# Fitting a minibinder to arsenate reductase

Our site centres on a loop arginine, with a long stem to pack against and a charged tip to pair with. It sits beside a cysteine, among other basic residues, on arsenate reductase (glutaredoxin) from the Bacteroidota/Chlorobiota group.

Here is the target: MLKIYHNPRCAKSRAGLKYLQDKGLEPEIRLYLKEEFTESELADVLMRMNKAPQEIIRTQEKIYKTNFKGKNFNRDEWIKILIEYPKLIQRPIVVSKHKAIFADPAENMEEIF

And here is our starting binder, a helical protein of 63 residues: GLSEEVKEAFEEQLEEYREKMKKKGKKVTLKELIEYGSEDVDDPEDEKFLREVAEEIYREMNQ

The two are predicted to dock like this:
């Protein structure tokens, strides 16, 4: 199983997909900005990454700075926030059978092969 | 090619935004189109593609 959480408007995300394709791999492409995460799906991704939700936030986003910066939320609350505002999620995220990683730079994917 | 695929992705994003605002009775400016699309831009070449698409959509709105 190989899946990429992809944003085609993002150069980093396209570079990650190209890296996999250049290795002859055909990942399942998950367009997470068009099809909403479920809570269990995002929780599973975070577990496979071994990361807290805060560690995968794109903190440069205006919505983060305006609405969430400096506030304390528990794990479940952050997961719900990221589902409601999926542009906050770092991309691309690549999921293999046992692991998930933030694939920028694309060479990070060496950890999941 | 790749540049056409990227422009198409921006076009889809901006057309969806335009339709959303149209349903609310709001007229979208060129500045607002560019600002909305800029959320995904992390590369100067993509900024160029975004601007080209936004300008094209804006011209179509004003025909």
């Amino acid at each position: 199983m190989l899946k990429i959480y992809h944003n085609p408007r993002c150069a980093k995300s396209r570079a990650g997909l190209k890296y996999l394709q250049d290795k002859g791999l055909e990942p399942e492409i998950r367009l997470y900005l068009k099809e909403e995460f479920t809570e269990s799906e995002l929780a599973d991704v975070l577990m496979r990454m071994n990361k807290a939700p805060q560690e995968i936030i794109r903190t440069q986003e205006k919505i983060y700075k305006t609405n969430f910066k400096g506030k304390n939320f528990n794990r479940d609350e952050w997961i719900k926030i990221l589902i409601e505002y999926p542009k906050l999620i770092q991309r691309p995220i690549v999921v293999s059978k046992h692991k998930a990683i933030f694939a920028d730079p694309a060479e990070n994917m060496e950890e999941i092969f | 090619g790749l540049s056409e695929e990227v422009k198409e992705a921006f076009e889809e994003q901006l057309e969806e935004y335009r339709e959303k605002m149209k349903k609310k009775g709001k007229k979208v400016t060129l500045k607002e189109l560019i600002e909305y699309g800029s959320e995904d831009v992390d590369d100067p070449e993509d900024e160029k593609f975004l601007r080209e698409v936004a300008e094209e959509i804006y011209r179509e709105m004003n025909q």

Every structure and outcome is a computed prediction, and none comes from an assay. We compare each mutant with the reference, the best design so far.

## Mutant 1

We change the binder's alanine 9 to methionine and aspartate 46 to tryptophan. The alanine, in helix 1, rests on target Pro8; the aspartate, in helix 3, forms a salt bridge with target Arg14.

Note that the pair is expected to weaken the complex, so we leave it behind. No reliable placement emerges, perhaps because of the added bulk or lost charge.

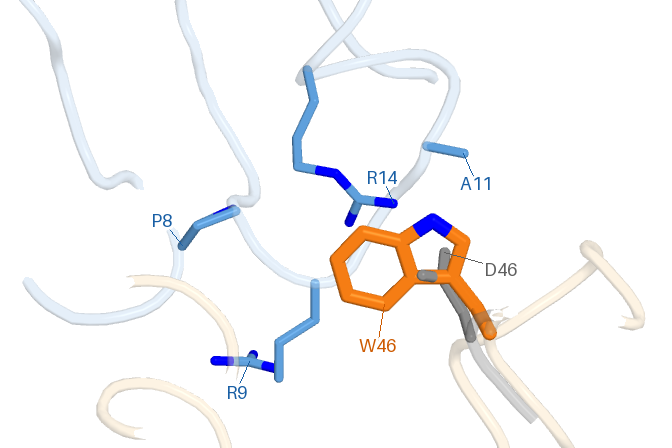
Aspartate 46 to tryptophan, overlaid on the reference pose near target Ala11 and Arg14, with the old side chain gray, the new orange and the target's residues blue. Throughout, dashed lines are the polar contacts of just the one model drawn; a bond that most other predictions lack is treated as absent in the text.

## Mutant 2

Next we change aspartate 43 to isoleucine, in a binder loop where it lies against target Ala11.

The modelled interaction gains strength, making this our reference. Isoleucine keeps the same contact, and a hydrocarbon probably suits alanine's methyl group better than a carboxylate does.

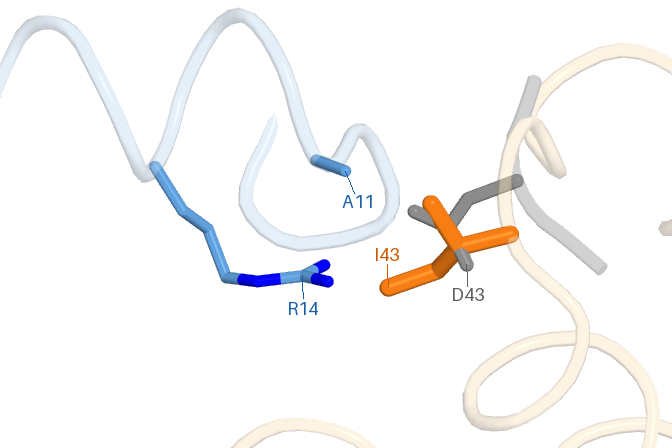
Aspartate 43 to isoleucine, with target Ala11 and Arg14.

## Mutant 3

Here we combine glutamate 12 to glutamine, glutamine 13 to methionine, isoleucine 43 to glutamine and aspartate 46 to glutamate. The old residues meet target Lys34, Arg9, Ala11 and Arg14, respectively.

What this does to predicted binding is weaken it greatly. The pose is uncertain; giving up both a salt bridge and the nonpolar loop residue may contribute.

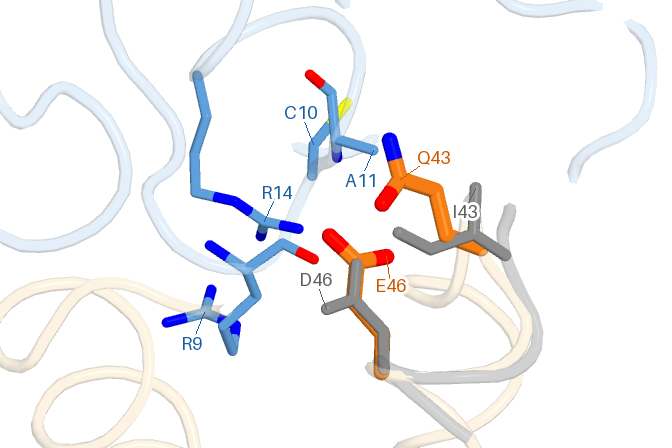
Aspartate 46 to glutamate and isoleucine 43 to glutamine, overlaid on the reference pose near target Ala11 and Arg14.

## Mutant 4

In helix 1, we change valine 6 to aspartate and glutamine 13 to glutamate. The valine leans on target Arg14, the glutamine on target Arg9.

We expect a weaker complex from this pair. Yet binder Asp6 hydrogen-bonds to target His6, and binder Glu13 pairs with target Arg9. Binder Asp40 stops packing against that arginine, and this loss, or the cost of stripping water from the new aspartate, may outweigh the gains.

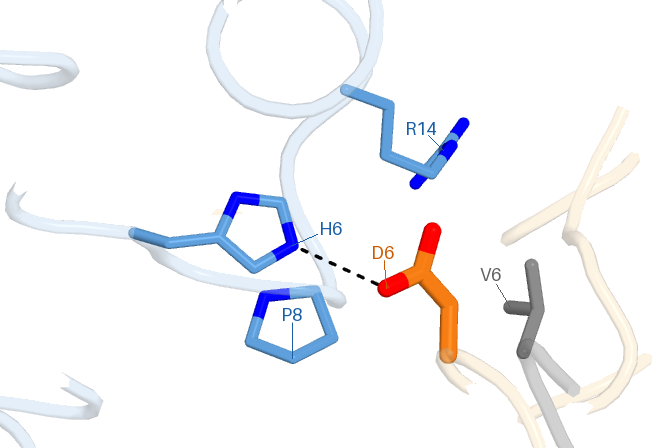
Valine 6 to aspartate, with the old binder overlaid on the new pose near target His6, Pro8 and Arg14.

## Mutant 5

Now come leucine 2 to phenylalanine, phenylalanine 10 to asparagine, tyrosine 36 to arginine and aspartate 40 to glutamate. The leucine and tyrosine graze target Arg14 and Lys87, respectively, and the phenylalanine lies against target Arg9. The aspartate, in helix 2, hydrogen-bonds to target Asn7 and pairs with target Arg9 and Arg91.

The computed interaction loses a great deal of strength, and no dependable pose results. A longer acid may misfit that polar network, though any of the substitutions could be responsible.

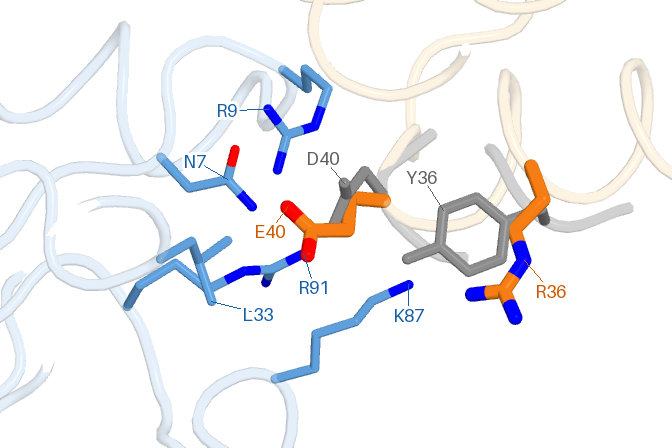
Aspartate 40 to glutamate and tyrosine 36 to arginine, overlaid on the reference pose near target Asn7, Arg9, Lys87 and Arg91.

## Mutant 6

We combine glutamine 13 to glutamate with serine 38 to alanine. The glutamine touches target Arg9, while the serine, in helix 2, has no consistent target partner.

The predicted effect is stronger binding, and this becomes the reference. Binder Glu13 forms salt bridges with target Arg9 and Lys34, while binder Glu16, Asp40 and Asp42 gain bridges to target Lys34, Lys87 and Arg91, respectively. An acid plausibly suits this basic patch, which casts suspicion on the valine substitution in mutant 4, although the alanine may also help here.

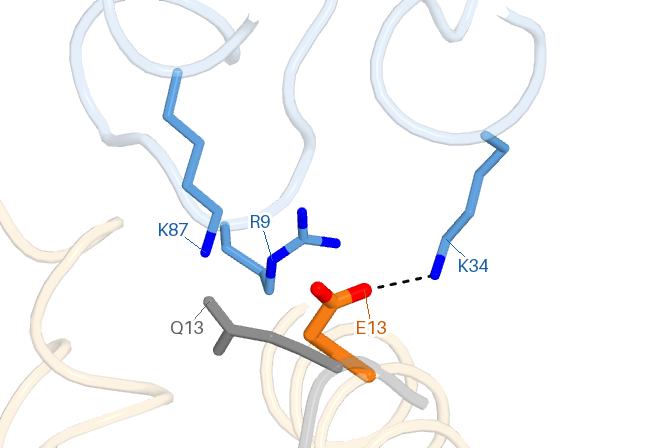
Glutamine 13 to glutamate, with target Arg9, Lys34 and Lys87.

## Mutant 7

We try valine 6 to glutamate, alanine 9 to glutamine, glutamate 39 to aspartate and aspartate 46 to asparagine. The valine and alanine sit against target Arg14 and Pro8; the acids pair with target Lys87 and Arg14.

Note that this set is expected to weaken the complex severely. Without a trustworthy pose, we can only suspect lost nonpolar packing and poorer charge pairing.

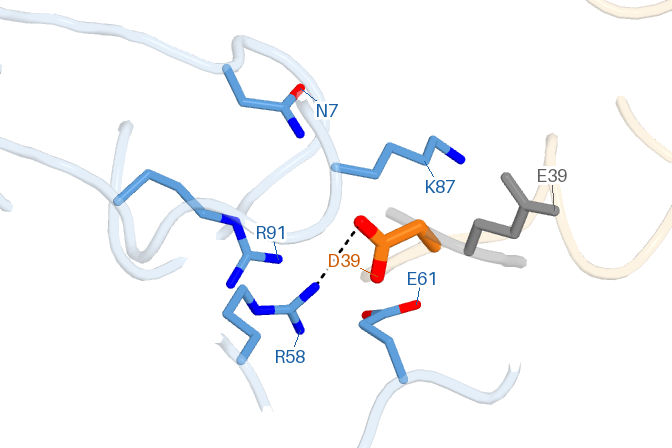
Glutamate 39 to aspartate, with target Arg58, Glu61 and Lys87.

## Mutant 8

Consider glutamate 39 to serine alone. This helix 2 glutamate lies along target Lys87 and pairs with its charge.

The modelled interaction keeps about the same strength, so the reference stands. Serine hydrogen-bonds to target Lys87 and, through its backbone, to target Arg58, while the backbone of binder Tyr36 also reaches the lysine. These bonds apparently compensate for the salt bridge.

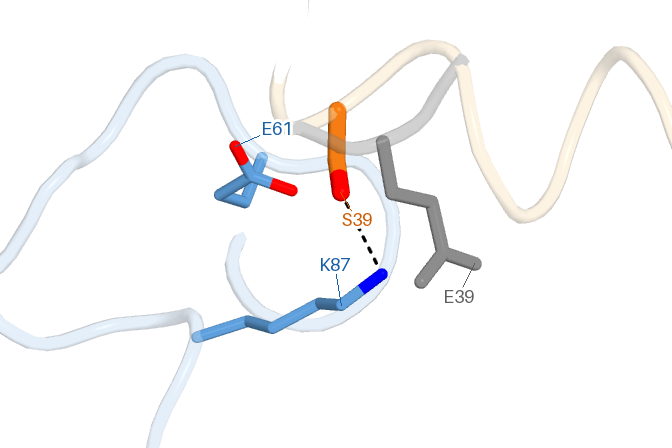
Glutamate 39 to serine, with target Glu61 and Lys87.

## Mutant 9

Back in helix 1, we change glutamate 16 to alanine. The glutamate forms a salt bridge with target Lys34.

What this does to computed binding is weaken it sharply. Alanine scarcely reaches the lysine, and binder Asp40 loses its packing against target Arg9 and its bridge to target Lys87. Despite new backbone hydrogen bonds elsewhere, removing this acid seems to unsettle the wider interface.

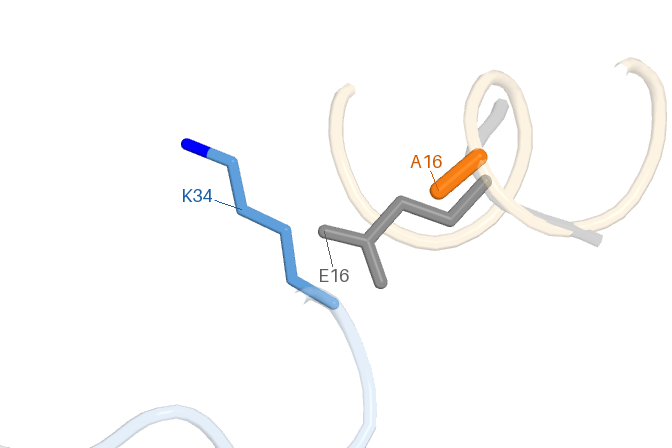
Glutamate 16 to alanine, with the old binder overlaid on the new pose near target Lys34.

## Mutant 10

We combine glutamate 12 to alanine, glutamate 16 to phenylalanine, tyrosine 36 to leucine and aspartate 46 to histidine. The first glutamate brushes target Lys34 and the second pairs with it; the tyrosine skims target Lys87, and the aspartate pairs with target Arg14.

The complex is expected to be much weaker. The binder shifts, its phenylalanine settling on target Leu33, Lys34 and Glu36 and its leucine on target Lys87, while contacts with target Ala11 and Arg14 fall away. The new contacts probably cannot replace acids facing so basic a surface.

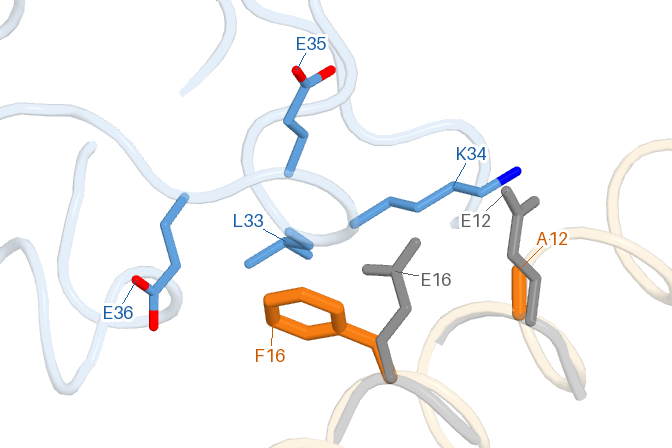
Glutamate 16 to phenylalanine and glutamate 12 to alanine, with the old binder overlaid on the new pose near target Leu33, Lys34 and Glu36.

## Mutant 11

Next are phenylalanine 10 to glutamine and aspartate 46 to glutamate, at positions touching target Arg9 and Arg14, respectively.

The predicted interaction loses strength against the reference. Both new residues keep those partners, and glutamine adds a hydrogen bond, but binder Glu13 and Asp42 lose their bridges to target Arg9 and Arg91. Either the missing ring or the longer acid might disturb the fit.

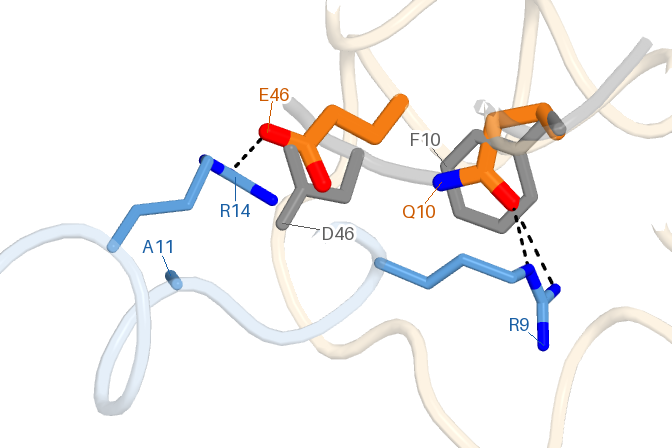
Aspartate 46 to glutamate and phenylalanine 10 to glutamine, with target Arg9 and Arg14.

## Mutant 12

In helix 2, we change glutamate 39 to lysine and aspartate 40 to isoleucine. Both acids pair with target Lys87, and the aspartate also engages target Asn7, Arg9 and Arg91.

The effect on modelled binding is a large loss, with no convincing placement. Lysine likely repels the basic site, and isoleucine's side chain cannot make the aspartate's polar bonds.

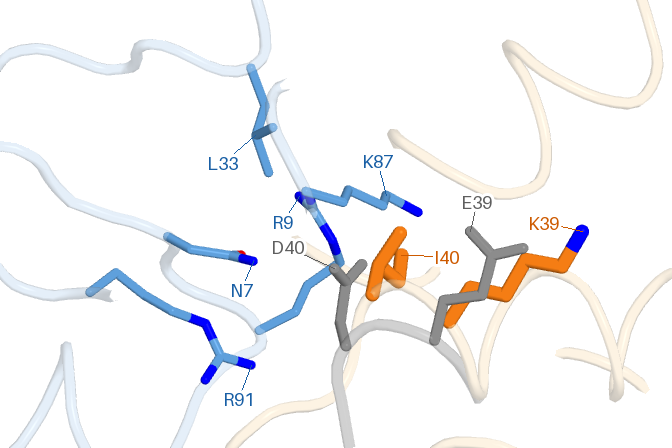
Aspartate 40 to isoleucine and glutamate 39 to lysine, overlaid on the reference pose near target Asn7, Arg9, Lys87 and Arg91.

## Mutant 13

We try tyrosine 36 to isoleucine, glutamate 39 to serine, glutamate 47 to tyrosine and phenylalanine 49 to leucine. Binder Tyr36 grazes target Lys87 and binder Glu39 pairs with it; the others, in helix 3, make no lasting target contact.

Note that this set is expected to strengthen the complex, so it becomes the reference. Serine repeats its bonds from mutant 8, and the isoleucine backbone bonds to target Lys87, but binder Glu16 and Asp42 lose their salt bridges. Serine alone is about neutral, and the contacts do not explain the gain.

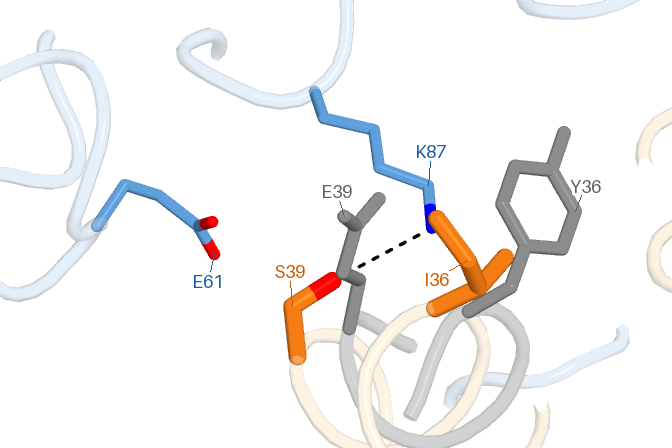
Glutamate 39 to serine and tyrosine 36 to isoleucine, with target Glu61 and Lys87.

## Mutant 14

Now we change phenylalanine 10 to tyrosine, glutamate 11 to arginine, lysine 48 to glutamate and glutamate 55 to arginine. Only the phenylalanine consistently touches the target, at Arg9.

The computed interaction gains strength, and we adopt this reference. Tyrosine keeps the packing and hydrogen-bonds to the backbone of target Arg9. Binder Asp42 bonds to the backbone of target Lys12 and regains target Arg91. The added hydroxyl is an attractive explanation, but the charge changes in helices 1 and 3 may share the credit.

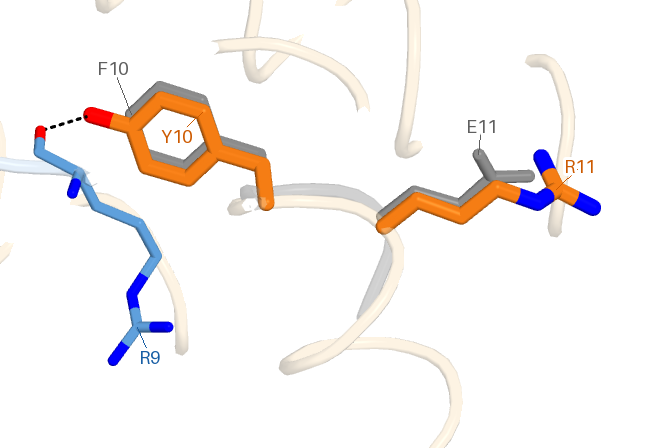
Phenylalanine 10 to tyrosine and glutamate 11 to arginine, with target Arg9.

## Mutant 15

We change valine 6 to phenylalanine and tyrosine 10 to glutamate. The valine rests on target Arg14, and the tyrosine holds target Arg9.

What this does to predicted binding is weaken it greatly. Phenylalanine touches both arginines and glutamate pairs with target Arg9, but binder Ile36 and Asp42 lose their bonds to target Lys87 and Lys12. The added bulk or the missing tyrosine may change how the binder sits.

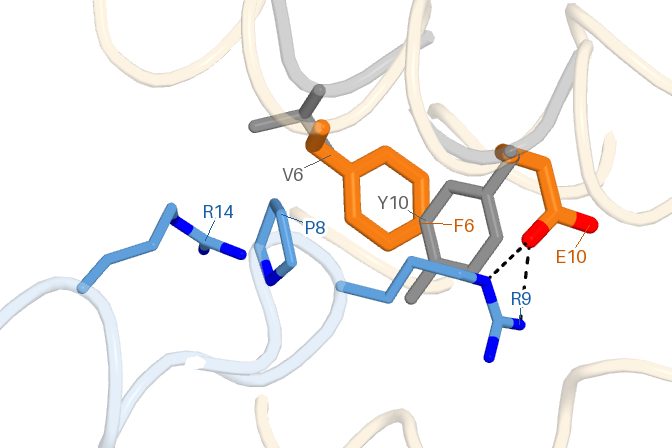
Valine 6 to phenylalanine and tyrosine 10 to glutamate, with target Pro8, Arg9 and Arg14.

## Mutant 16

Here we change glutamate 12 to proline and serine 39 to glutamate. The old glutamate pairs with target Lys34, and the serine bonds to target Arg58 and Lys87.

We expect a far weaker complex. Proline loses the contact, while binder Glu39 pairs with target Lys87 but approaches the like charge of target Glu61. Since glutamate and serine fare alike in mutant 8, proline, which tends to disrupt helices, is the likelier cause.

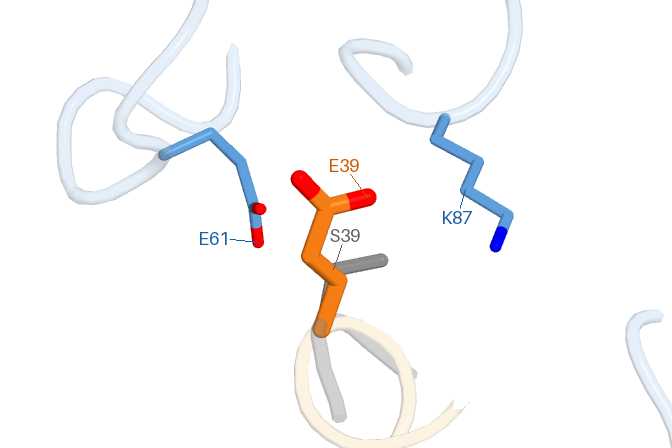
Serine 39 to glutamate, with target Glu61 and Lys87.

## What this target wants

The best design is mutant 14, predicted to bind far better than the start, with a confidently modelled interface. It carries the substitutions of mutants 2, 6, 13 and 14.

Here is its sequence: GLSEEVKEAYREELEEYREKMKKKGKKVTLKELIEIGASDVDIPEDYELLREVAREIYREMNQ

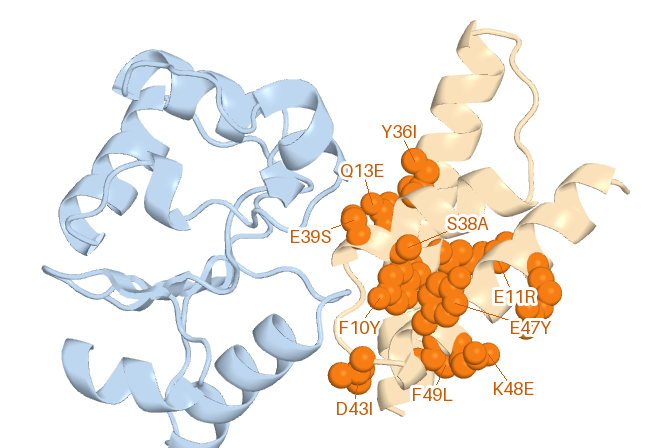
The whole final complex, with the target pale blue, the binder pale orange and side chains that differ from the start as orange spheres.

The predictions favor an acidic binder face built around target Arg9. Binder Glu13 and Asp40 pair with that arginine and with target Lys87, while an aromatic ring, binder Tyr10, lies against the arginine. Farther out, binder Glu12, Asp42 and Asp46 meet target Lys34, Arg91 and Arg14, respectively. Binder Glu16 is also favored over alanine, although its salt bridge is absent from the final model.

Among these charges, the predictions favor nonpolar side chains of modest size: binder Val6, Ala9 and Ile43 against target Arg14, Pro8 and Ala11. Binder position 39 accepts serine or glutamate beside target Lys87, and position 36 holds that lysine through its backbone.

Mostly on the evidence of combined substitutions, the predictions disfavor replacing the binder's Val6, Asp40 or Asp46, even with a longer acid for the aspartates. They also argue against removing the ring at binder position 10 or putting proline into helix 1.